User: The target is the mRNA interferase YafO: MEVKVFTSSLIRDTMPDSELANLVSEFREYKKSGNAPLLFGRDASYNRPDAVLKADMHHIHLRGNEKWTLKIVQFRRLSNLHLIYCRGFMNPNAYLLIAVIDRAHERARNINFMLDMAEIAENFRSKV

The starting nanobody, numbered sequentially along its chain, is: EVQLVESGGGVVQPGGSLRLSCAASGFPFGSYIMSWVRQAPGKGPEWVSSILGRQGTTLYADSVKGRFTISRDNSKNTLYLQMNSLRPEDTALYYCAKETFSTTPGYDYSSQGTLVTVSS

Co-folded model of the target and the binder:
């Protein structure tokens, strides 16, 4: 199954090219195989507010400084460093990596920040 | 057709100020991330600042925080960069860039840029 991974201007602007290339490669393989690498923890949707839910926004907890191992089931791998992403609307095998954010739990409570993220997702989904 | 036209560059002394403008057309300006990127002689492109969608979250590179301010006027489809306390290392060709979604890394420069030279 072909998986296409797009990046937003935001993630390209705020992340070194080599780190982003590695993240893209890990993400593509994860969605193709269903096997989470050590880097990836819990993968879950955002459910609030309604605009964020409708934008198909998801996040993956990234390991960062965490000590989890592959023995920990993915759902229990939690961190405060998240990759925000969404899927294409017309092409469900297309994904957009939106941003990597630190202090993710605090930032998820900031409605204006989340609405800006959702708008990025909707701009992608209106085309893909 | 997306069009971006930068203006406001020039020659200033260290400590001076300039305000760059970017006139945009051909897309719904207020709903896209807009960014400033600069390229100094002999160097690769360097991201400077971005302003996000309708809520207007702003982001800055560490090298310009506290000195530069990004803003937009959606009624005029215009992006701005207010540059204060300019230093010789700010000398570069400055481009504005519209949000893109890409499967490859890099910047898509659709404009000519505006030259900023900071020297005594």
């Amino acid at each position: 199954m072909e998986v296409k991974v797009f990046t937003s201007s935001l993630i390209r602007d705020t992340m070194p090219d080599s780190e982003l290339a590695n993240l893209v490669s890990e993400f593509r393989e994860y969605k193709k195989s269903g096997n989470a690498p050590l880097l990836f923890g819990r993968d879950a949707s955002y459910n609030r507010p309604d605009a964020v839910l409708k934008a198909d926004m998801h996040h993956i907890h990234l390991r960062g400084n965490e000590k989890w191992t592959l023995k920990i089931v993915q759902f229990r791998r939690l961190s405060n460093l998240h990759l925000i992403y969404c899927r294409g609307f017309m092409n469900p095998n297309a994904y957009l990596l939106i941003a990597v954010i630190d202090r993710a739990h605090e930032r998820a409570r900031n409605i204006n920040f989340m609405l800006d993220m959702a708008e990025i997702a909707e701009n992608f989904r209106s085309k893909v | 057709e997306v069009q971006l036209v930068e203006s406001g560059g020039g020659v200033v002394q260290p400590g001076g100020s300039l305000r760059l403008s970017c006139a945009a057309s051909g897309f719904p300006f207020g709903s896209y991330i807009m960014s400033w990127v600069r390229q100094a002689p002999g160097k690769g492109p360097e991201w400077v600042s971005s302003i996000l969608g309708r809520q207007g979250t702003t982001l800055y590179a560490d090298s310009v925080k506290g000195r530069f301010t990004i803003s937009r006027d959606n009624s005029k489809n215009t992006l701005y960069l207010q540059m204060n306390s300019l230093r010789p290392e700010d000398t570069a060709l400055y481009y504005c860039a519209k949000e893109t979604f890409s499967t490859t890394p890099g910047y898509d420069y659709s404009s000519q840029g505006t030259l900023v030279t900071v020297s005594s």

Reply: All structures and binding effects here are predicted by computation, not measured in a laboratory.

User: What does Y107->S do in the binder?

Reply: Y107 hydrogen-bonds to target D13. The design is predicted to bind about as tightly as the start, so the substitution is not kept. Serine only grazes target R12, and both Y107's and binder S35's bonds to D13 disappear, suggesting they contribute little.

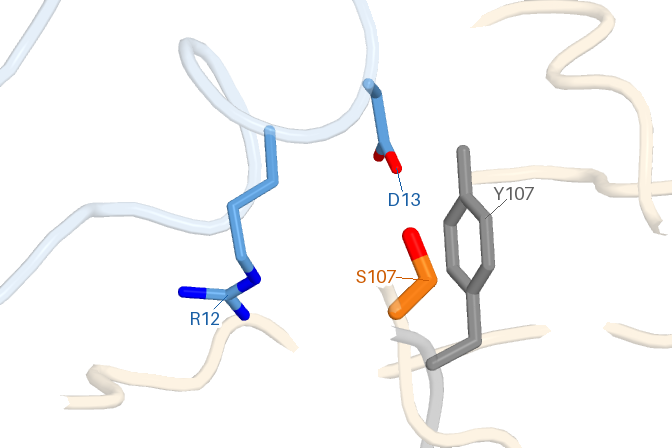
Y107->S beside target R12 and D13, with the old side chain gray, the new one orange and target residues blue. Only one of the repeated predictions is pictured each time, with dashes for its possible hydrogen bonds; some don't hold up in repeat predictions, and the text doesn't count them.

User: What about S102->F with T103->V?

Reply: S102 pairs backbones with target T7, and T103 rests against target F6. This pair is predicted to bind more weakly than the start. Both contacts survive and F102 adds packing against target R12, so the contacts do not explain the loss.

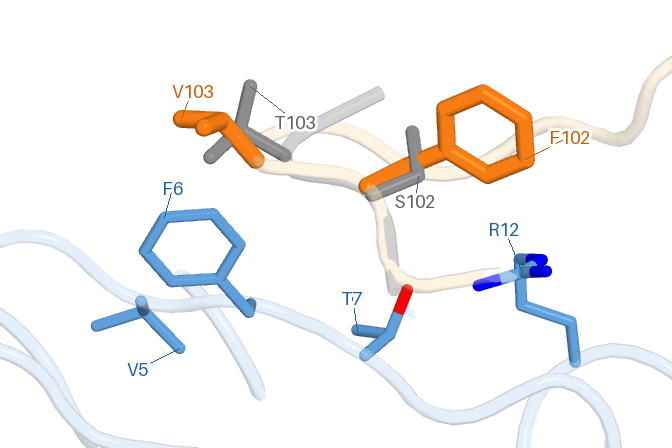
S102->F and T103->V with target V5, F6, T7 and R12.

User: And R54->P with F101->M?

Reply: R54 makes a salt bridge and a backbone hydrogen bond to target E119, while F101 nestles among target S8, L96, I120, N123 and F124. Predicted binding is weaker. Proline touches E119 but makes neither bond, lacking both charge and a backbone NH, and methionine misses S8 and I120. Either loss could be responsible.

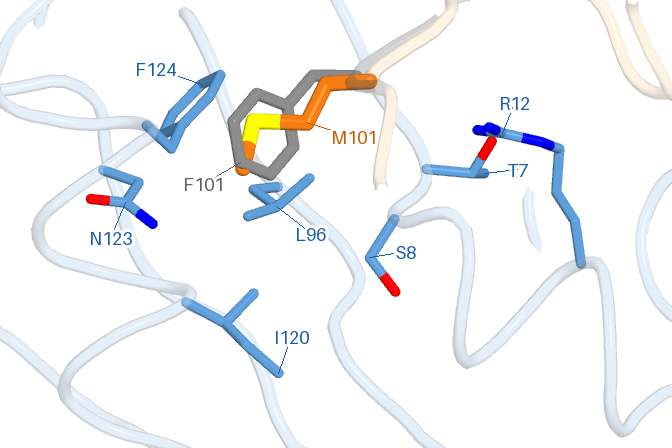
F101->M among target S8, L96, I120, N123 and F124.

User: How do Q55->S and T104->D fare?

Reply: Q55 lies against target N112, L115 and D116, while T104 only brushes target R12. The design is predicted to bind more weakly. Serine hydrogen-bonds to D116 but no longer reaches L115, and binder R54 and T57 each lose a backbone bond. D104 remains peripheral, so the shorter residue 55 is a plausible but unisolated cause.

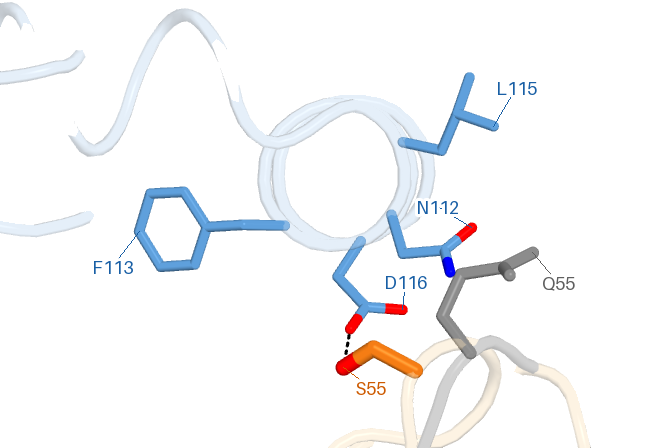
Q55->S with target N112, F113, L115 and D116.

User: What if Q55->S comes with T103->P?

Reply: These replace the same glutamine and the threonine on target F6. Again, the nanobody is predicted to bind more weakly than the start. Proline keeps the F6 contact, while serine gives up target L115. Binder R54 and T57 lose the same backbone bonds, which new contacts nearby apparently fail to offset.

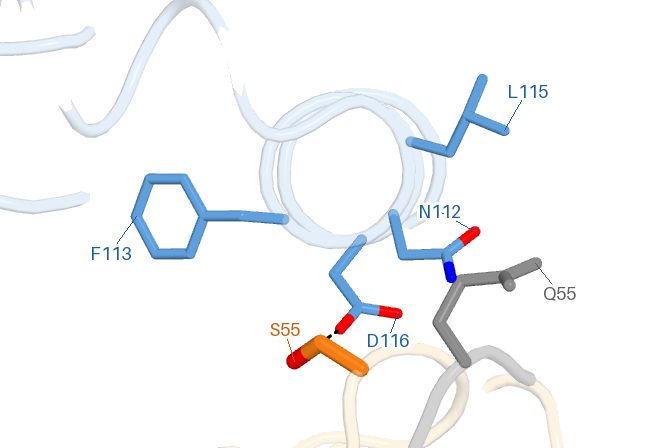
Q55->S beside target N112, F113, L115 and D116.

User: What happens with F101->L and S102->E?

Reply: F101 occupies the largely hydrophobic patch around target L96, I120 and F124, and S102 pairs with target T7. This design is predicted to bind far more weakly. No reliable binding arrangement emerges, leaving no contacts to interpret. Losing the aromatic ring may matter, as may the added charge.

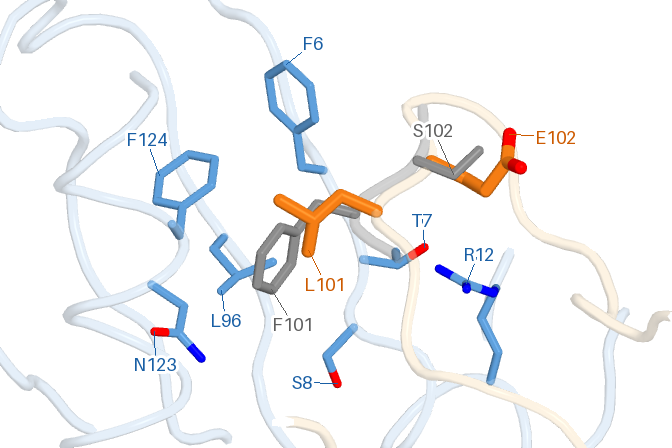
F101->L and S102->E with target F6, T7, S8, R12, L96, N123 and F124.

User: And Y32->I with Y107->S?

Reply: Y32 hydrogen-bonds to target K127, and Y107 to target D13. With both replaced, the nanobody is predicted to bind more tightly, becoming the best design so far. I32 and S107 scarcely reach target N123 and R12, respectively, but binder R54 gains a backbone bond to target D116 and packing against E119. Since Y107->S alone changes little, Y32->I probably drives the gain, perhaps by letting the neighboring loop settle.

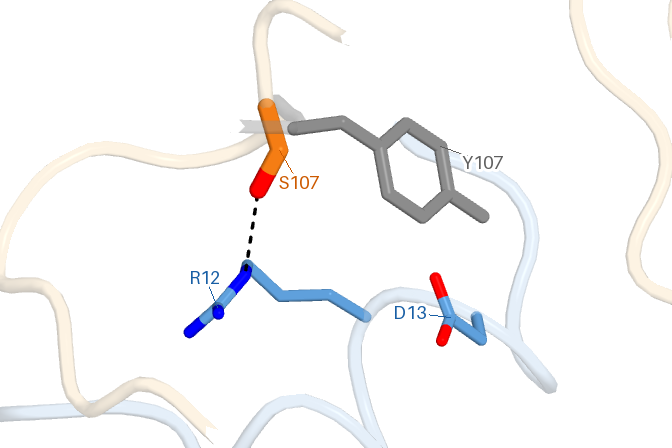
Y107->S with target R12 and D13.

User: What does adding G106->K to that design do?

Reply: G106 makes only glancing contact with target R12 and D17. Tighter binding is predicted, and K106 joins I32 and S107 in the best design so far. Lysine is similarly peripheral, though binder P105 gains contact with target L20. Attraction to D17 or a less flexible loop could explain the benefit.

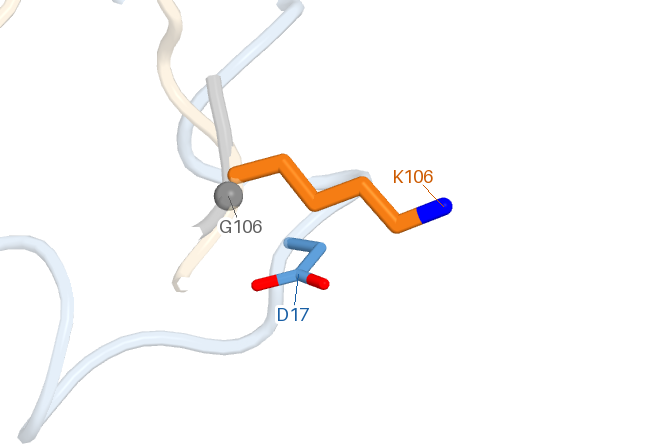
G106->K near target D17.

User: How about Q55->G with T103->P?

Reply: Q55 spans target N112, L115 and D116, and T103 meets target F6. The result is predicted to bind far more weakly than the best design so far. Proline retains F6, but glycine makes no lasting contact, and binder R54 and G56 lose backbone bonds. That points toward position 55 without clearing the proline.

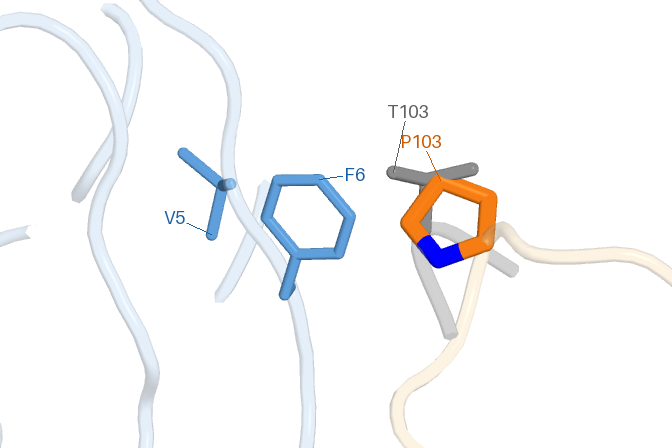
T103->P beside target V5 and F6.

User: And L52->N with T100->R?

Reply: L52 sits against target D116, while T100 hydrogen-bonds to target S9 and R12 through both backbone and side chain. Binding is predicted to be much weaker. N52 bonds to target E119, which loses its salt bridge with binder R54. R100 forfeits threonine's side-chain bonds and brings positive charge near R12. Either disruption could be costly.

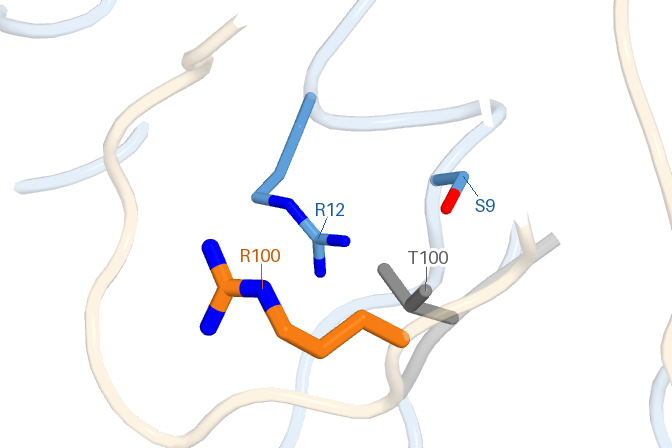
T100->R with target S9 and R12.

User: What does T57->K do alone?

Reply: T57 holds target D116 through backbone and side-chain hydrogen bonds. The lysine design is predicted to bind far more weakly and cannot be placed reliably on the target. Although lysine complements aspartate's charge, this spot probably needs threonine's compact shape and hydroxyl.

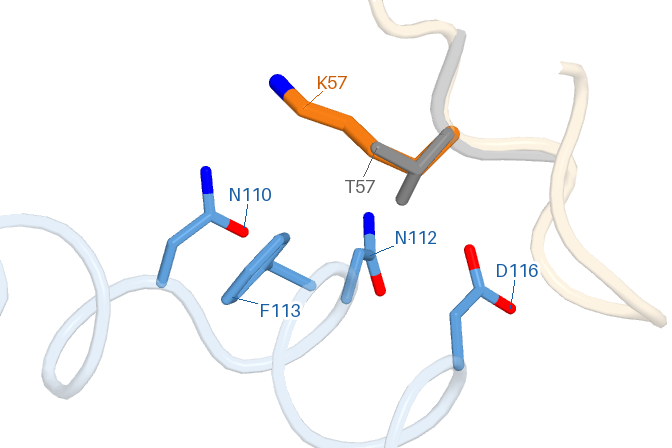
T57->K with target N110, N112, F113 and D116.

User: And Q55->E?

Reply: Q55 contacts target N112, L115 and D116, bonding to the last through its backbone. With glutamate, the nanobody is predicted to bind more weakly. All those contacts persist, so the likely problem is negative charge beside D116.

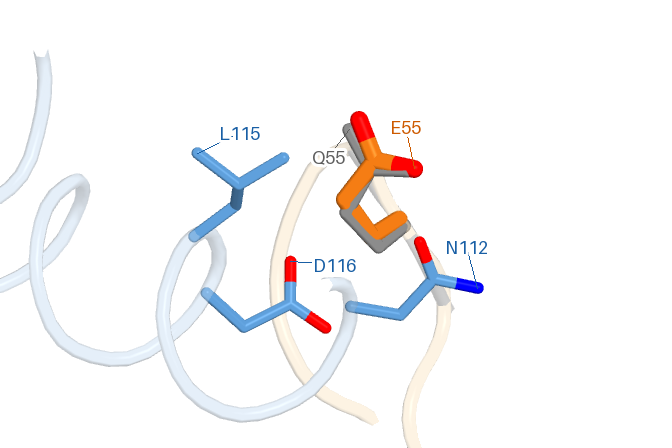
Q55->E with target N112, L115 and D116.

User: What about Q55->K with P105->T?

Reply: Q55 covers those same three residues, and P105 leans on target L20 and A21. Predicted binding is essentially unchanged, so neither substitution is kept. Lysine preserves glutamine's contacts, and threonine extends proline's to target V24. A long side chain without negative charge seems acceptable at 55, although the two effects could cancel.

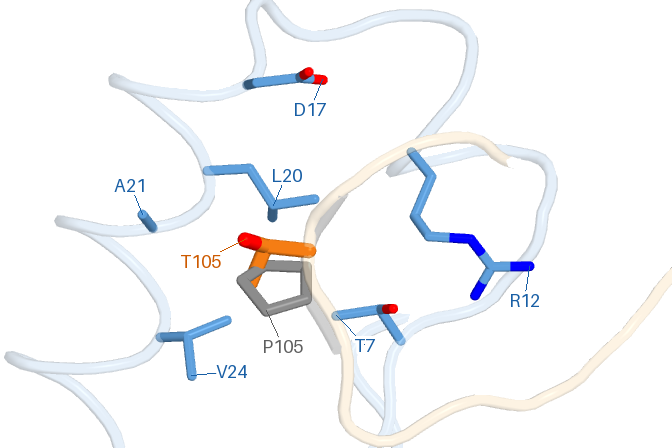
P105->T with target T7, R12, D17, L20, A21 and V24.

User: How does Q55->S fare by itself?

Reply: Glutamine's side chain runs along target N112, L115 and D116. Shortened to serine, it gives a design predicted to bind far more weakly. S55 hydrogen-bonds to D116 but loses the packing, while binder R54 loses its salt bridge and G56 and T57 lose backbone bonds to D116. Glutamine's length appears to brace the whole loop.

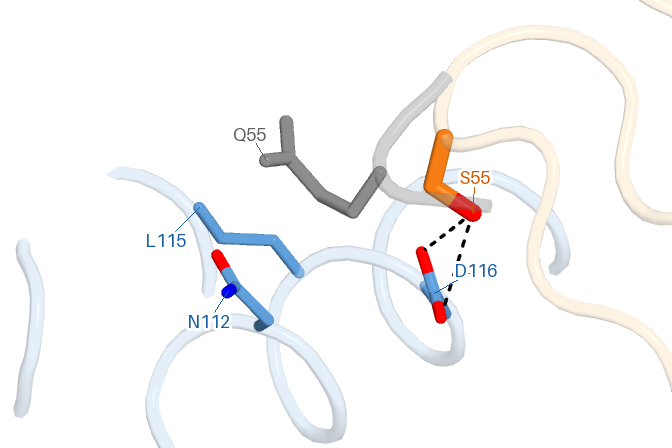
Q55->S beside target N112, L115 and D116.

User: What about E99->I?

Reply: In the best design so far, E99 only skims target S9, I120 and N123. The isoleucine design is predicted to bind more weakly. I99 packs against target S8 and I120, but binder S31 and T100 lose hydrogen bonds, suggesting that the branched side chain unsettles its neighbors.

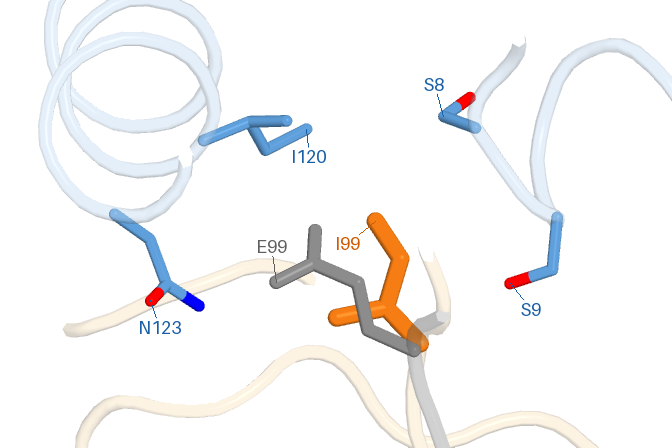
E99->I with target S8, S9, I120 and N123.

User: And I33->L with G53->T?

Reply: I33 touches target I120, while G53 hardly reaches target D116 and E119. This design is predicted to bind more tightly, and both substitutions are kept. L33 shifts to target L10, T53 hydrogen-bonds to D116 and E119, and binder L52 gains packing against target L10 and F113. A hydroxyl suits that acidic pair, but improved hydrophobic packing may contribute too.

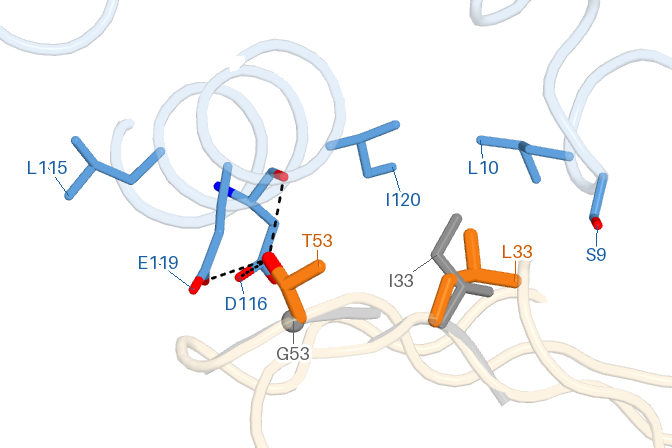
G53->T and I33->L with target S9, L10, L115, D116, E119 and I120.

User: Which design is best overall?

Reply: It combines Y32->I, I33->L, G53->T, G106->K and Y107->S. It has a confidently modelled interface and is predicted to bind far more tightly than the start.

Its sequence is: EVQLVESGGGVVQPGGSLRLSCAASGFPFGSILMSWVRQAPGKGPEWVSSILTRQGTTLYADSVKGRFTISRDNSKNTLYLQMNSLRPEDTALYYCAKETFSTTPKSDYSSQGTLVTVSS

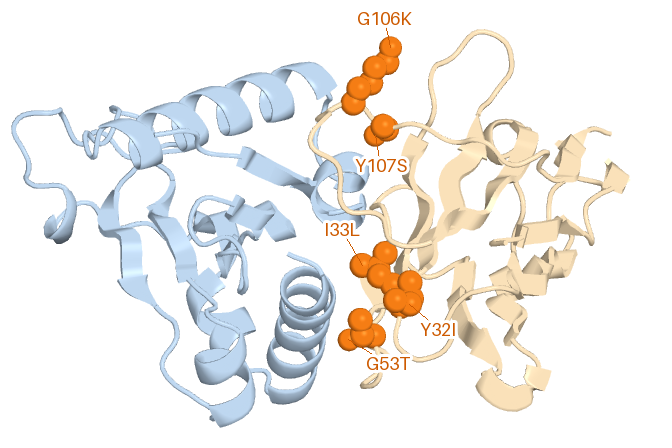
The whole final complex, with the target pale blue, the binder pale orange and side chains that differ from the start as orange spheres.

User: What does this target want from a binder?

Reply: The predictions favor two main contact regions. Binder residues 52 to 57 grip the target helix around D116 and E119, with hydrophobic L52, small hydroxyl-bearing T53 and T57, positive R54, and a long side chain such as glutamine at 55. Binder residues 100 to 103 follow target F6 to S9, with T100 supplying hydrogen bonds, S102 pairing backbones, and aromatic F101 reaching target L96, I120 and F124.

Around these, the predictions favor aliphatic residues at binder 32 and 33 and lysine at 106, while tyrosine at 107 is dispensable. The preferences at 33, 52 to 54 and 100 to 103 are less certain because they come from paired substitutions. The predictions argue against short or acidic residues at 55, lysine at 57, and isoleucine at 99, where new packing comes at the expense of neighboring hydrogen bonds.